# Side chains at the interface of a nanobody and a bacterial HIT-like protein

The nanobody in this series covered a surface of a bacterial HIT-like protein built from loops and neighbouring helices, where hydrophobic side chains lay among charged, mostly acidic ones. All structures and outcomes here were computed, so each verdict reflects a predicted interface and not a measured affinity.

Target sequence: MSSIFTKIINGEIPSYKIYENEKVYAFLDIHPATRGHTLVVPKIEVDYFADVPADYATALMTAAQTISKALDQATGCKRTQLIIAGRDVPHTHIHLIPSENIGDIRTSDTLTFSDEEMEDIQEKIIAFL

Starting nanobody: EVQLVESGGGLVQPGGSLTLSCAASGFTFSDYTMAWYRQAPGKKRELVAYISPHGYQRYMKSVKGRFTISRDNAKNSVYLQMNSLRAEDTAVYYCAAWHAYTGDLYWGQGTLVTVSS

Computed backbone of the complex, before any changes:
């Protein structure tokens, strides 16, 4: 059974898409820790980051750098923080969390935004890519 | 043995209203995102609206302000209230359900909505 992220990549389940290339798909987390919280995932379904093939791992980190610069500009945050935890969805994903403080990476404390607010930040991020 | 059973489709005039219902069984309803998709003749199936277990809602732009999705966890049911219907809303409407963590994705058989004078 494919992961929910594979279904998002395939268009079966909706997402707020941020970025896509041959190996990588990125979209907004709908349970964000902060405004603009973005997930960056490989287009292959590998659960544990350590098992991700090297070319996909390279593509992931390159995309994460590009998206983090866009997130910093779109949100005005001090710094986008990066975490790979991989606990709830069995598909490698990088969290990019626009942050003011180190503690903002706590993904258990989530915010709720309206569809309009999500579309607004989506558009702002894309404008800086 | 998962089942999603749609009802409430039919023929309605432009400007009219319909309420679609979807009764779900075979899974823990309160853990699933519930959604309505539609497929018009010759078109790809597209999302209309979804509602998460926690009540987060998303609508396609063309239906915002006209359609309302809701859920009743006690009745294992999801609803789509469709107001101010237009000819372009004519489609087969499908109930769908997915789990954010397992990736389970289920579909109903569809109910036809025709908006025509």
């Amino acid at each position: 059974m494919s992961s929910i992220f594979t279904k998002i990549i395939n268009g079966e389940i909706p997402s707020y898409k941020i970025y896509e290339n041959e190996k990588v798909y990125a979209f907004l987390d709908i349970h964000p820790a902060t405004r603009g919280h973005t997930l960056v995932v490989p287009k292959i379904e590998v659960d544990y980051f350590a098992d991700v093939p090297a070319d996909y791992a390279t593509a992931l980190m390159t995309a994460a750098q590009t998206i983090s610069k866009a997130l910093d500009q779109a949100t005005g945050c001090k710094r986008t923080q990066l975490i790979i935890a991989g606990r709830d969805v069995p598909h490698t994903h990088i969290h990019l969390i626009p942050s003011e403080n180190i503690g903002d990476i706590r993904t258990s404390d989530t915010l709720t935004f309206s569809d309009e607010e999500m579309e607004d930040i989506q558009e702002k991020i894309i404008a800086f890519l | 043995e998962v089942q999603l059973v749609e009802s409430g489709g039919g023929l309605v005039q432009p400007g009219g209203s319909l309420t679609l219902s979807c009764a779900a069984s075979g899974f823990t309803f309160s853990d699933y995102t519930m959604a309505w998709y539609r497929q018009a003749p010759g078109k790809k199936r597209e999302l209309v609206a979804y509602i998460s277990p926690h009540g987060y809602q998303r609508y396609m732009k063309s239906v915002k302000g006209r359609f309302t999705i809701s859920r009743d966890n006690a009745k294992n049911s999801v609803y789509l209230q469709m107001n101010s219907l237009r000819a372009e809303d004519t489609a087969v409407y499908y109930c769908a359900a997915w789990h954010a963590y397992t990736g389970d994705l289920y579909w109903g058989q569809g109910t036809l909505v025709t908006v025509s004078s």

Residues are numbered sequentially along each chain, without an antibody numbering scheme. At the start, binder residues Leu47, Tyr50 and Trp98 gathered around target Pro14, and binder Tyr37 hydrogen-bonded to the backbone of target Glu12. The binder's Arg58 and Lys64 formed salt bridges with an acidic target helix carrying Asp115. Each trial mutated the working design, the best variant up to that point, and was compared with it.

## The CDR2 and CDR3 loops

Trial 1, Tyr56Asn + Ala100Tyr, outperformed the starting design in silico. In CDR2, Tyr56 had hydrogen-bonded to target Tyr16 and rested against Phe113 and Ser114, whereas the smaller asparagine bonded to the Phe113 backbone. In CDR3, Ala100 had only grazed target Ile4 and Val89, while tyrosine reached Ile30 and His31. The ring plausibly filled space that alanine left open, but the two mutations were not tested separately. Both were carried forward.

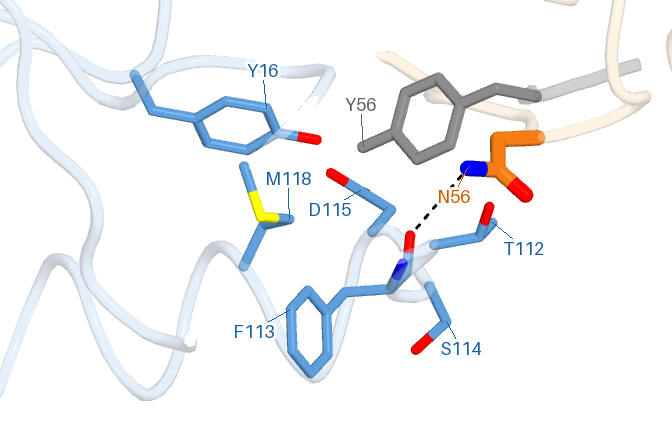
Tyr56Asn is shown near target Tyr16, Phe113 and Ser114, with the old side chain in gray, the new one in orange and target residues in blue. Here and below, any dashes link polar atoms that lie close in one sampled model; the text follows the consensus of the predictions, so the two can differ.

In trial 2, Tyr101Ile made predicted binding stronger. Both side chains lay against target Asp88, but the binder's neighbouring Tyr100 now also contacted target Ile4. The more compact isoleucine may have let that ring settle onto hydrophobic surface. It joined the working design.

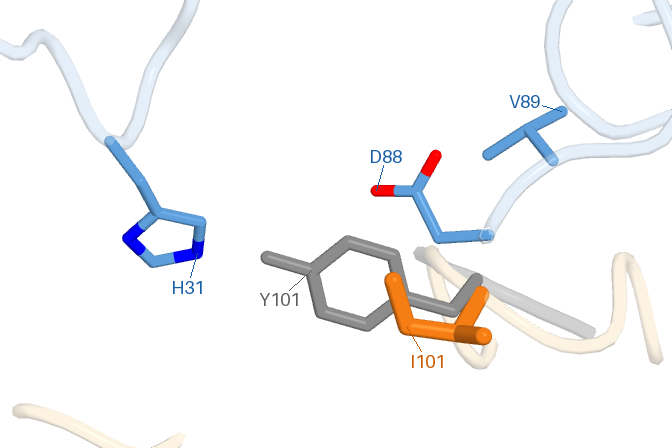
Tyr101Ile is shown with target His31, Asp88 and Val89.

His54Glu, in trial 3, was predicted to stabilize the complex. The CDR2 histidine had scarcely met target His31, whereas glutamate formed a hydrogen bond with it. A carboxylate on a flexible side chain is well suited to accept such a bond from an imidazole. Although binder Lys64 lost its salt bridge to target Glu119, the mutation was kept.

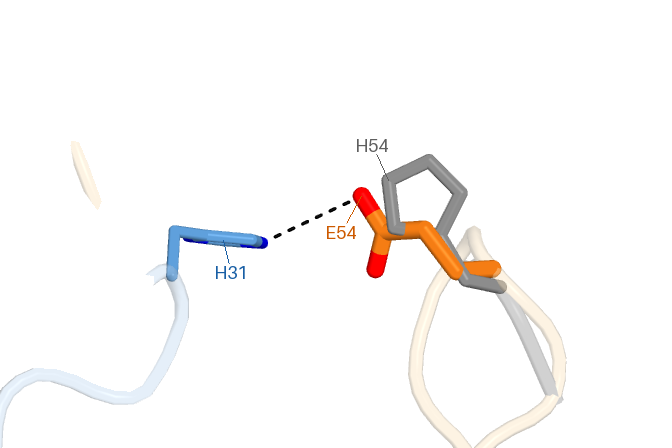
His54Glu is shown beside target His31.

With Glu54Asp in trial 4, the modelled interaction got weaker. The hydrogen bond to target His31 gave way to a marginal contact. Aspartate has the same charge as glutamate but is one methylene shorter, which suggests that reach mattered here. Glu54 stayed.

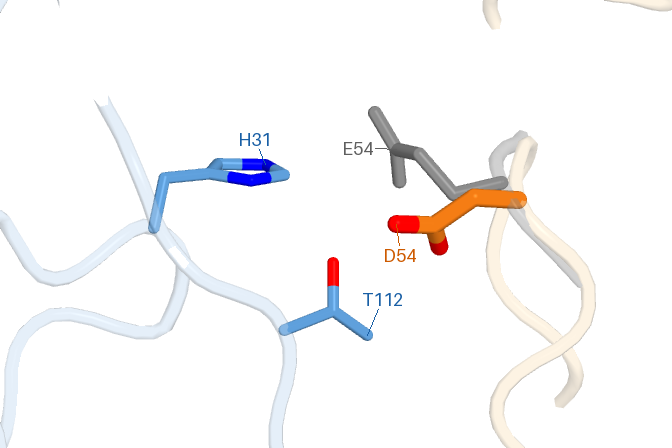
Glu54Asp is shown with target His31 and Thr112.

## The target's N-terminal segment and acidic helix

Trial 5, Gly103Arg + Leu105Tyr, underperformed by a wide margin in silico. In the working design, the backbone of binder Gly103 hydrogen-bonded to target Lys7, and binder Leu105 lay against target Lys7 and Glu12. The variant could not be placed reliably on the target, so its contacts were unknown. Either larger residue might have crowded this end of CDR3, and neither was kept.

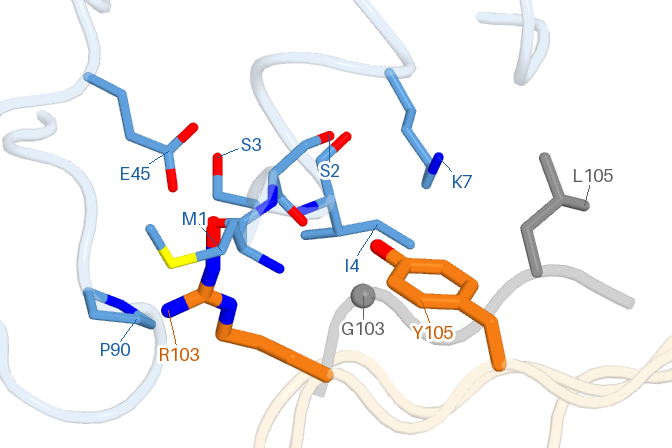
Gly103Arg + Leu105Tyr is shown near target Ser3, Ile4, Lys7 and Pro90.

Gly103Gln, tested alone in trial 6, made predicted binding much weaker. Glutamine touched target Ser3 and Pro90 and hydrogen-bonded to the Ile4 backbone, but the bond to Lys7 was gone. Glycine permits close approaches and unusual backbone angles, so adding a side chain may have displaced the loop at a cost the new contacts could not repay. Gly103 was retained.

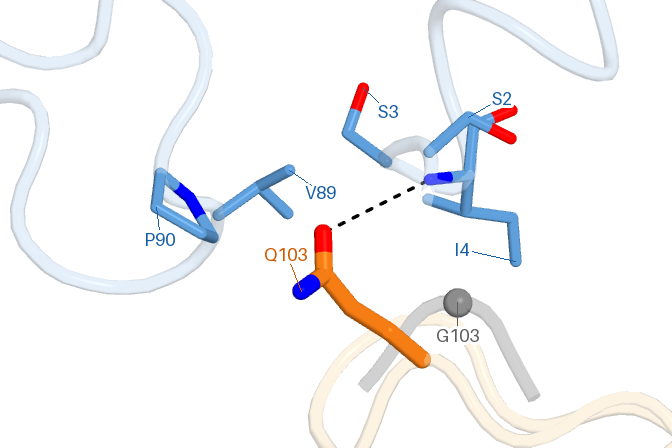
Gly103Gln is shown with target Ser3, Ile4 and Pro90.

In trial 7, Tyr50Trp + Ile101Trp was predicted to destabilize the complex greatly. Binder Trp50 met target Pro14 as tyrosine had, and binder Trp101 added target His31 and Val89 to the existing Asp88 contact. The binder's Asn56 regained a bond to the target Phe113 backbone that had lapsed, and its Lys64 again paired with target Glu119. These gains did not explain the outcome, and the pair was discarded.

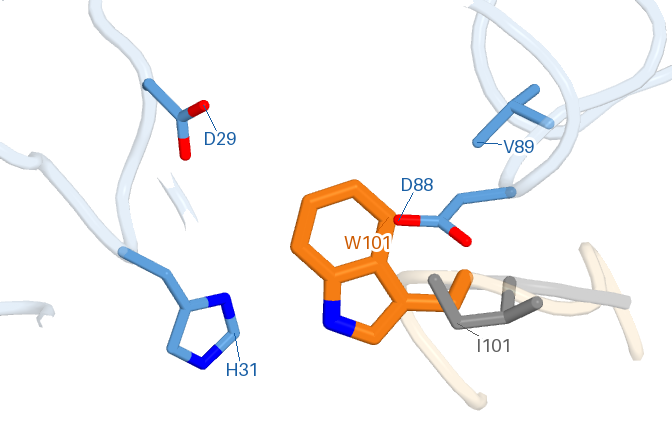
Ile101Trp is shown with target Asp29, His31, Asp88 and Val89.

Trial 8 introduced Arg58Gly, and the modelled interaction got far weaker. This CDR2 arginine had lain against target Tyr16 and Asp115 and formed a salt bridge with the latter. Glycine offered neither bulk nor charge, a likely reason why no dependable binding arrangement emerged. Arg58 remained.

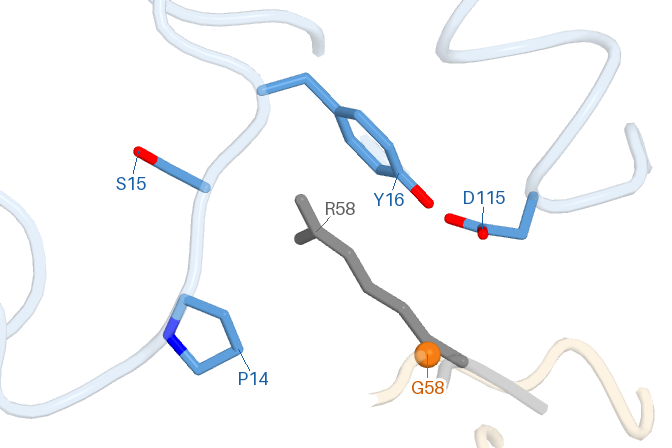
Arg58Gly is shown with target Pro14, Ser15, Tyr16 and Asp115.

Arg58Glu + Ile101Val, in trial 9, heavily underperformed the working design in silico. The binder's position was too uncertain for contacts to be assigned. Glutamate would put a negative charge where arginine had paired with target Asp115, and valine would shorten the side chain resting on target Asp88. Repulsion was a plausible cause, although the valine's share could not be separated. Neither mutation was adopted.

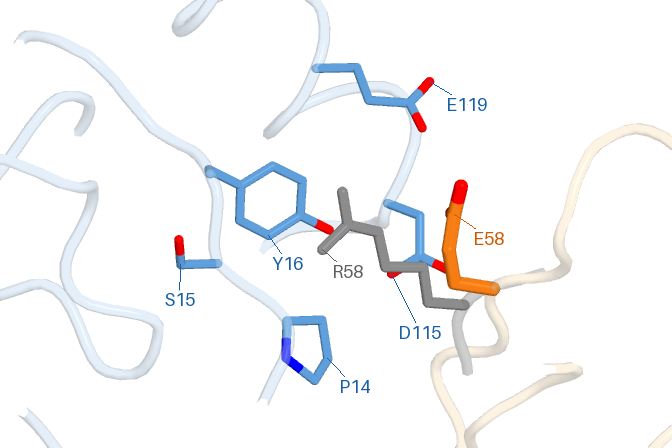
Arg58Glu is shown near target Tyr16, Asp115 and Glu119.

With Gly103Phe in trial 10, predicted binding was far weaker. Where glycine had supported a backbone bond to target Lys7, phenylalanine gave no trustworthy model of the complex. Together with the glutamine result, this suggested a site with little room for a large side chain, whether polar or hydrophobic. The glycine stayed.

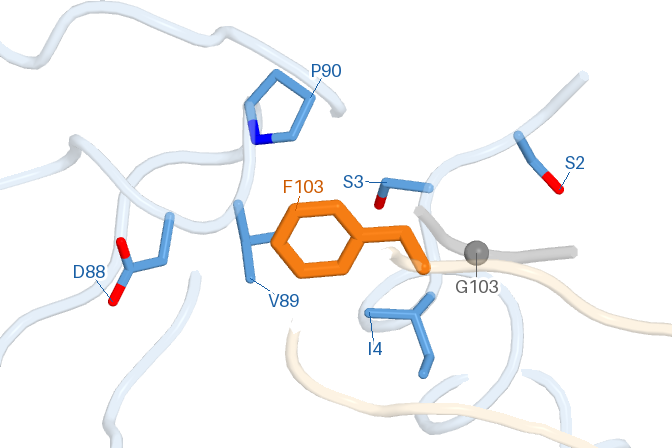
Gly103Phe is shown near target Ser3, Ile4, Val89 and Pro90.

## The hydrophobic patch and its surroundings

Trial 11, His99Arg, was predicted to destabilize the complex severely. Both the old and the new CDR3 residue only brushed target Ile4, while binder Tyr100 gained a contact with target Ile8. The direct contacts offered no explanation, though the change at Tyr100 hinted at a shifted loop. His99 was kept.

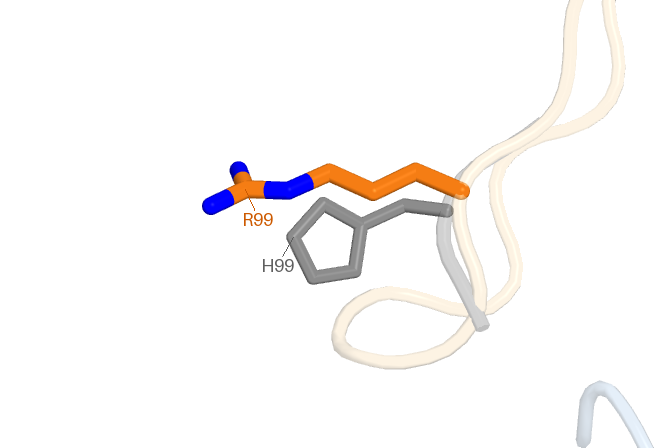
His99Arg is shown with no target residue close enough to be drawn.

Tyr100Lys made the modelled interaction weaker in trial 12. The tyrosine had covered target Ile4, Ile13 and Ile30, whereas lysine hardly reached Ile4. A flexible, charged side chain was presumably a poor substitute for a broad ring on this hydrophobic patch. The return of binder Lys64's salt bridge to target Glu119 did not compensate, and Tyr100 remained.

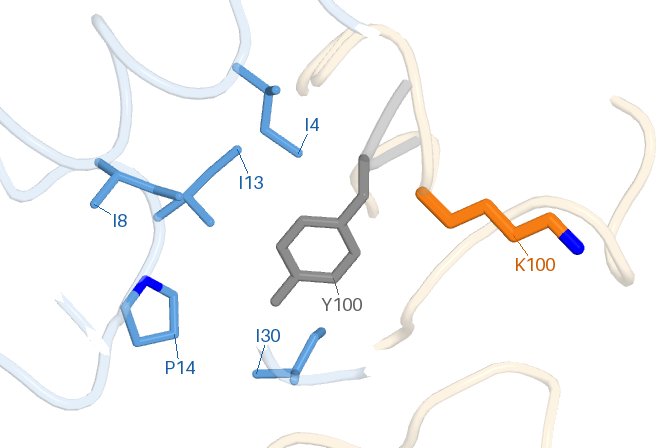
Tyr100Lys is shown with target Ile4, Ile8, Ile13, Pro14 and Ile30.

In trial 13, Arg58Ser + Ile101Lys gave much weaker predicted binding. Serine touched and hydrogen-bonded to target Asp115 but lacked arginine's salt bridge and its contact with target Tyr16. Lysine only skimmed target Asp88 and Val89, where isoleucine had rested against Asp88. Binder Asn56 and Lys64 recovered their links to target Phe113 and Glu119, respectively. Losses at either mutated position could have outweighed those gains, and the pair was set aside.

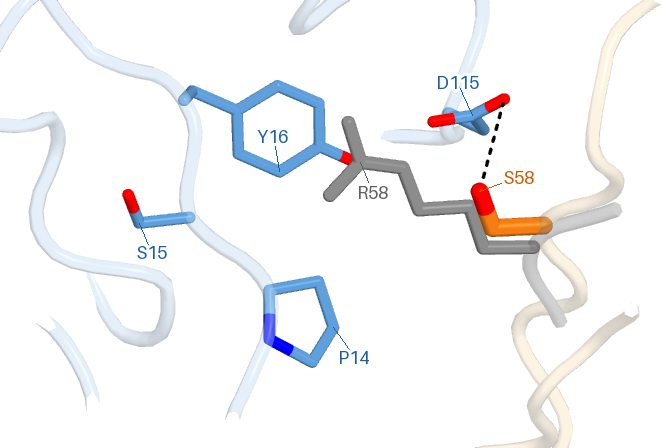
Arg58Ser is shown with target Pro14, Ser15, Tyr16 and Asp115.

Leu105Phe, in trial 14, underperformed greatly in silico. Leucine had fitted against target Lys7 and Glu12, but the variant had no reliable placement. Because both residues are hydrophobic, the difficulty was probably the size or flatness of the ring, a reading also compatible with the tyrosine in trial 5. Leu105 was retained.

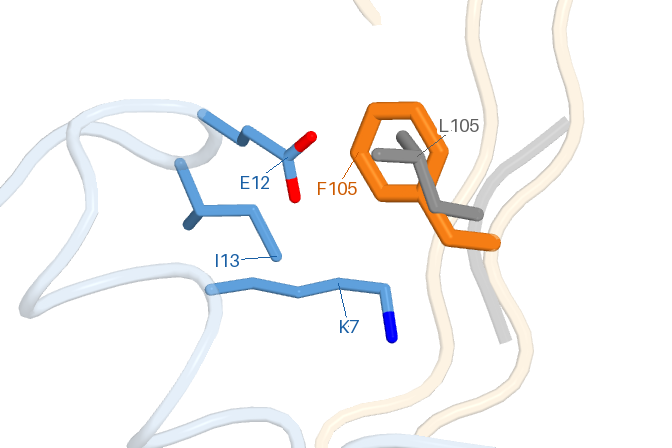
Leu105Phe is shown with target Lys7, Glu12 and Ile13.

Trial 15 tested His99Met, and the modelled interaction got much weaker. Like histidine, methionine made only glancing contact with target Ile4, and binder Tyr100 picked up target Phe5. Again the contacts did not account for the result. Since a charged and a nonpolar replacement both fared poorly, His99 may have helped to shape CDR3, and it stayed.

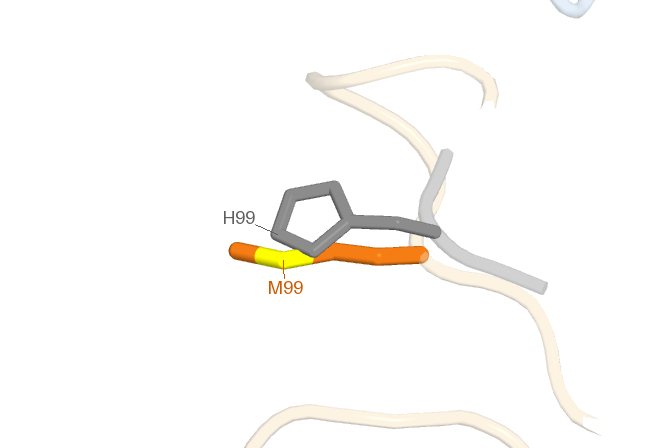
His99Met is shown with no target residue near enough to appear.

In trial 16, Asp31Ser left predicted binding essentially unchanged. Neither residue at this CDR1 position made a lasting contact with the target, which fitted the neutral outcome. The working design kept Asp31.

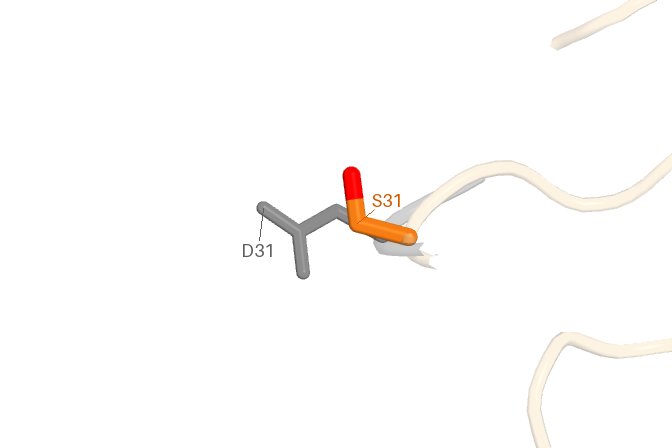
The binder's Asp31Ser is shown with no target residue within drawing range.

## The interface as a whole

The best design was the one formed in trial 3, carrying His54Glu + Tyr56Asn + Ala100Tyr + Tyr101Ile. It far outperformed the start in silico, and its interface was predicted with moderate confidence.

Final nanobody: EVQLVESGGGLVQPGGSLTLSCAASGFTFSDYTMAWYRQAPGKKRELVAYISPEGNQRYMKSVKGRFTISRDNAKNSVYLQMNSLRAEDTAVYYCAAWHYITGDLYWGQGTLVTVSS

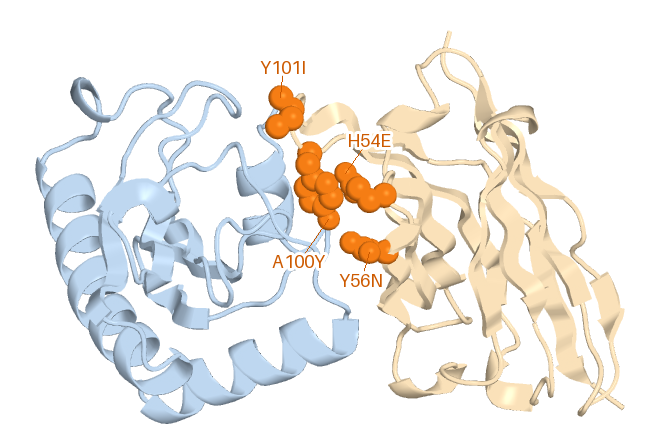
The final complex is shown with the target in pale blue, the binder in pale orange and the side chains that differ from the start as orange spheres.

The predictions favored a binder that combined hydrophobic cover with well-placed charges. Binder Leu47, Tyr50 and Trp98 surrounded target Pro14, and an aromatic ring at binder position 100 covered target Ile4, Ile13 and Ile30. The binder's positive Arg58 and Lys64 faced the acidic helix, while its position 54 did best with glutamate, long enough to hydrogen-bond to target His31.

In CDR3, the models preferred isoleucine at 101 against target Asp88, glycine at 103 for the backbone bond to target Lys7, leucine at 105, and histidine at 99 despite its scant contact. They argued against removing or reversing the charge at 58, shortening the acid at 54, putting lysine at 100, replacing His99, or adding bulk at 103 or 105.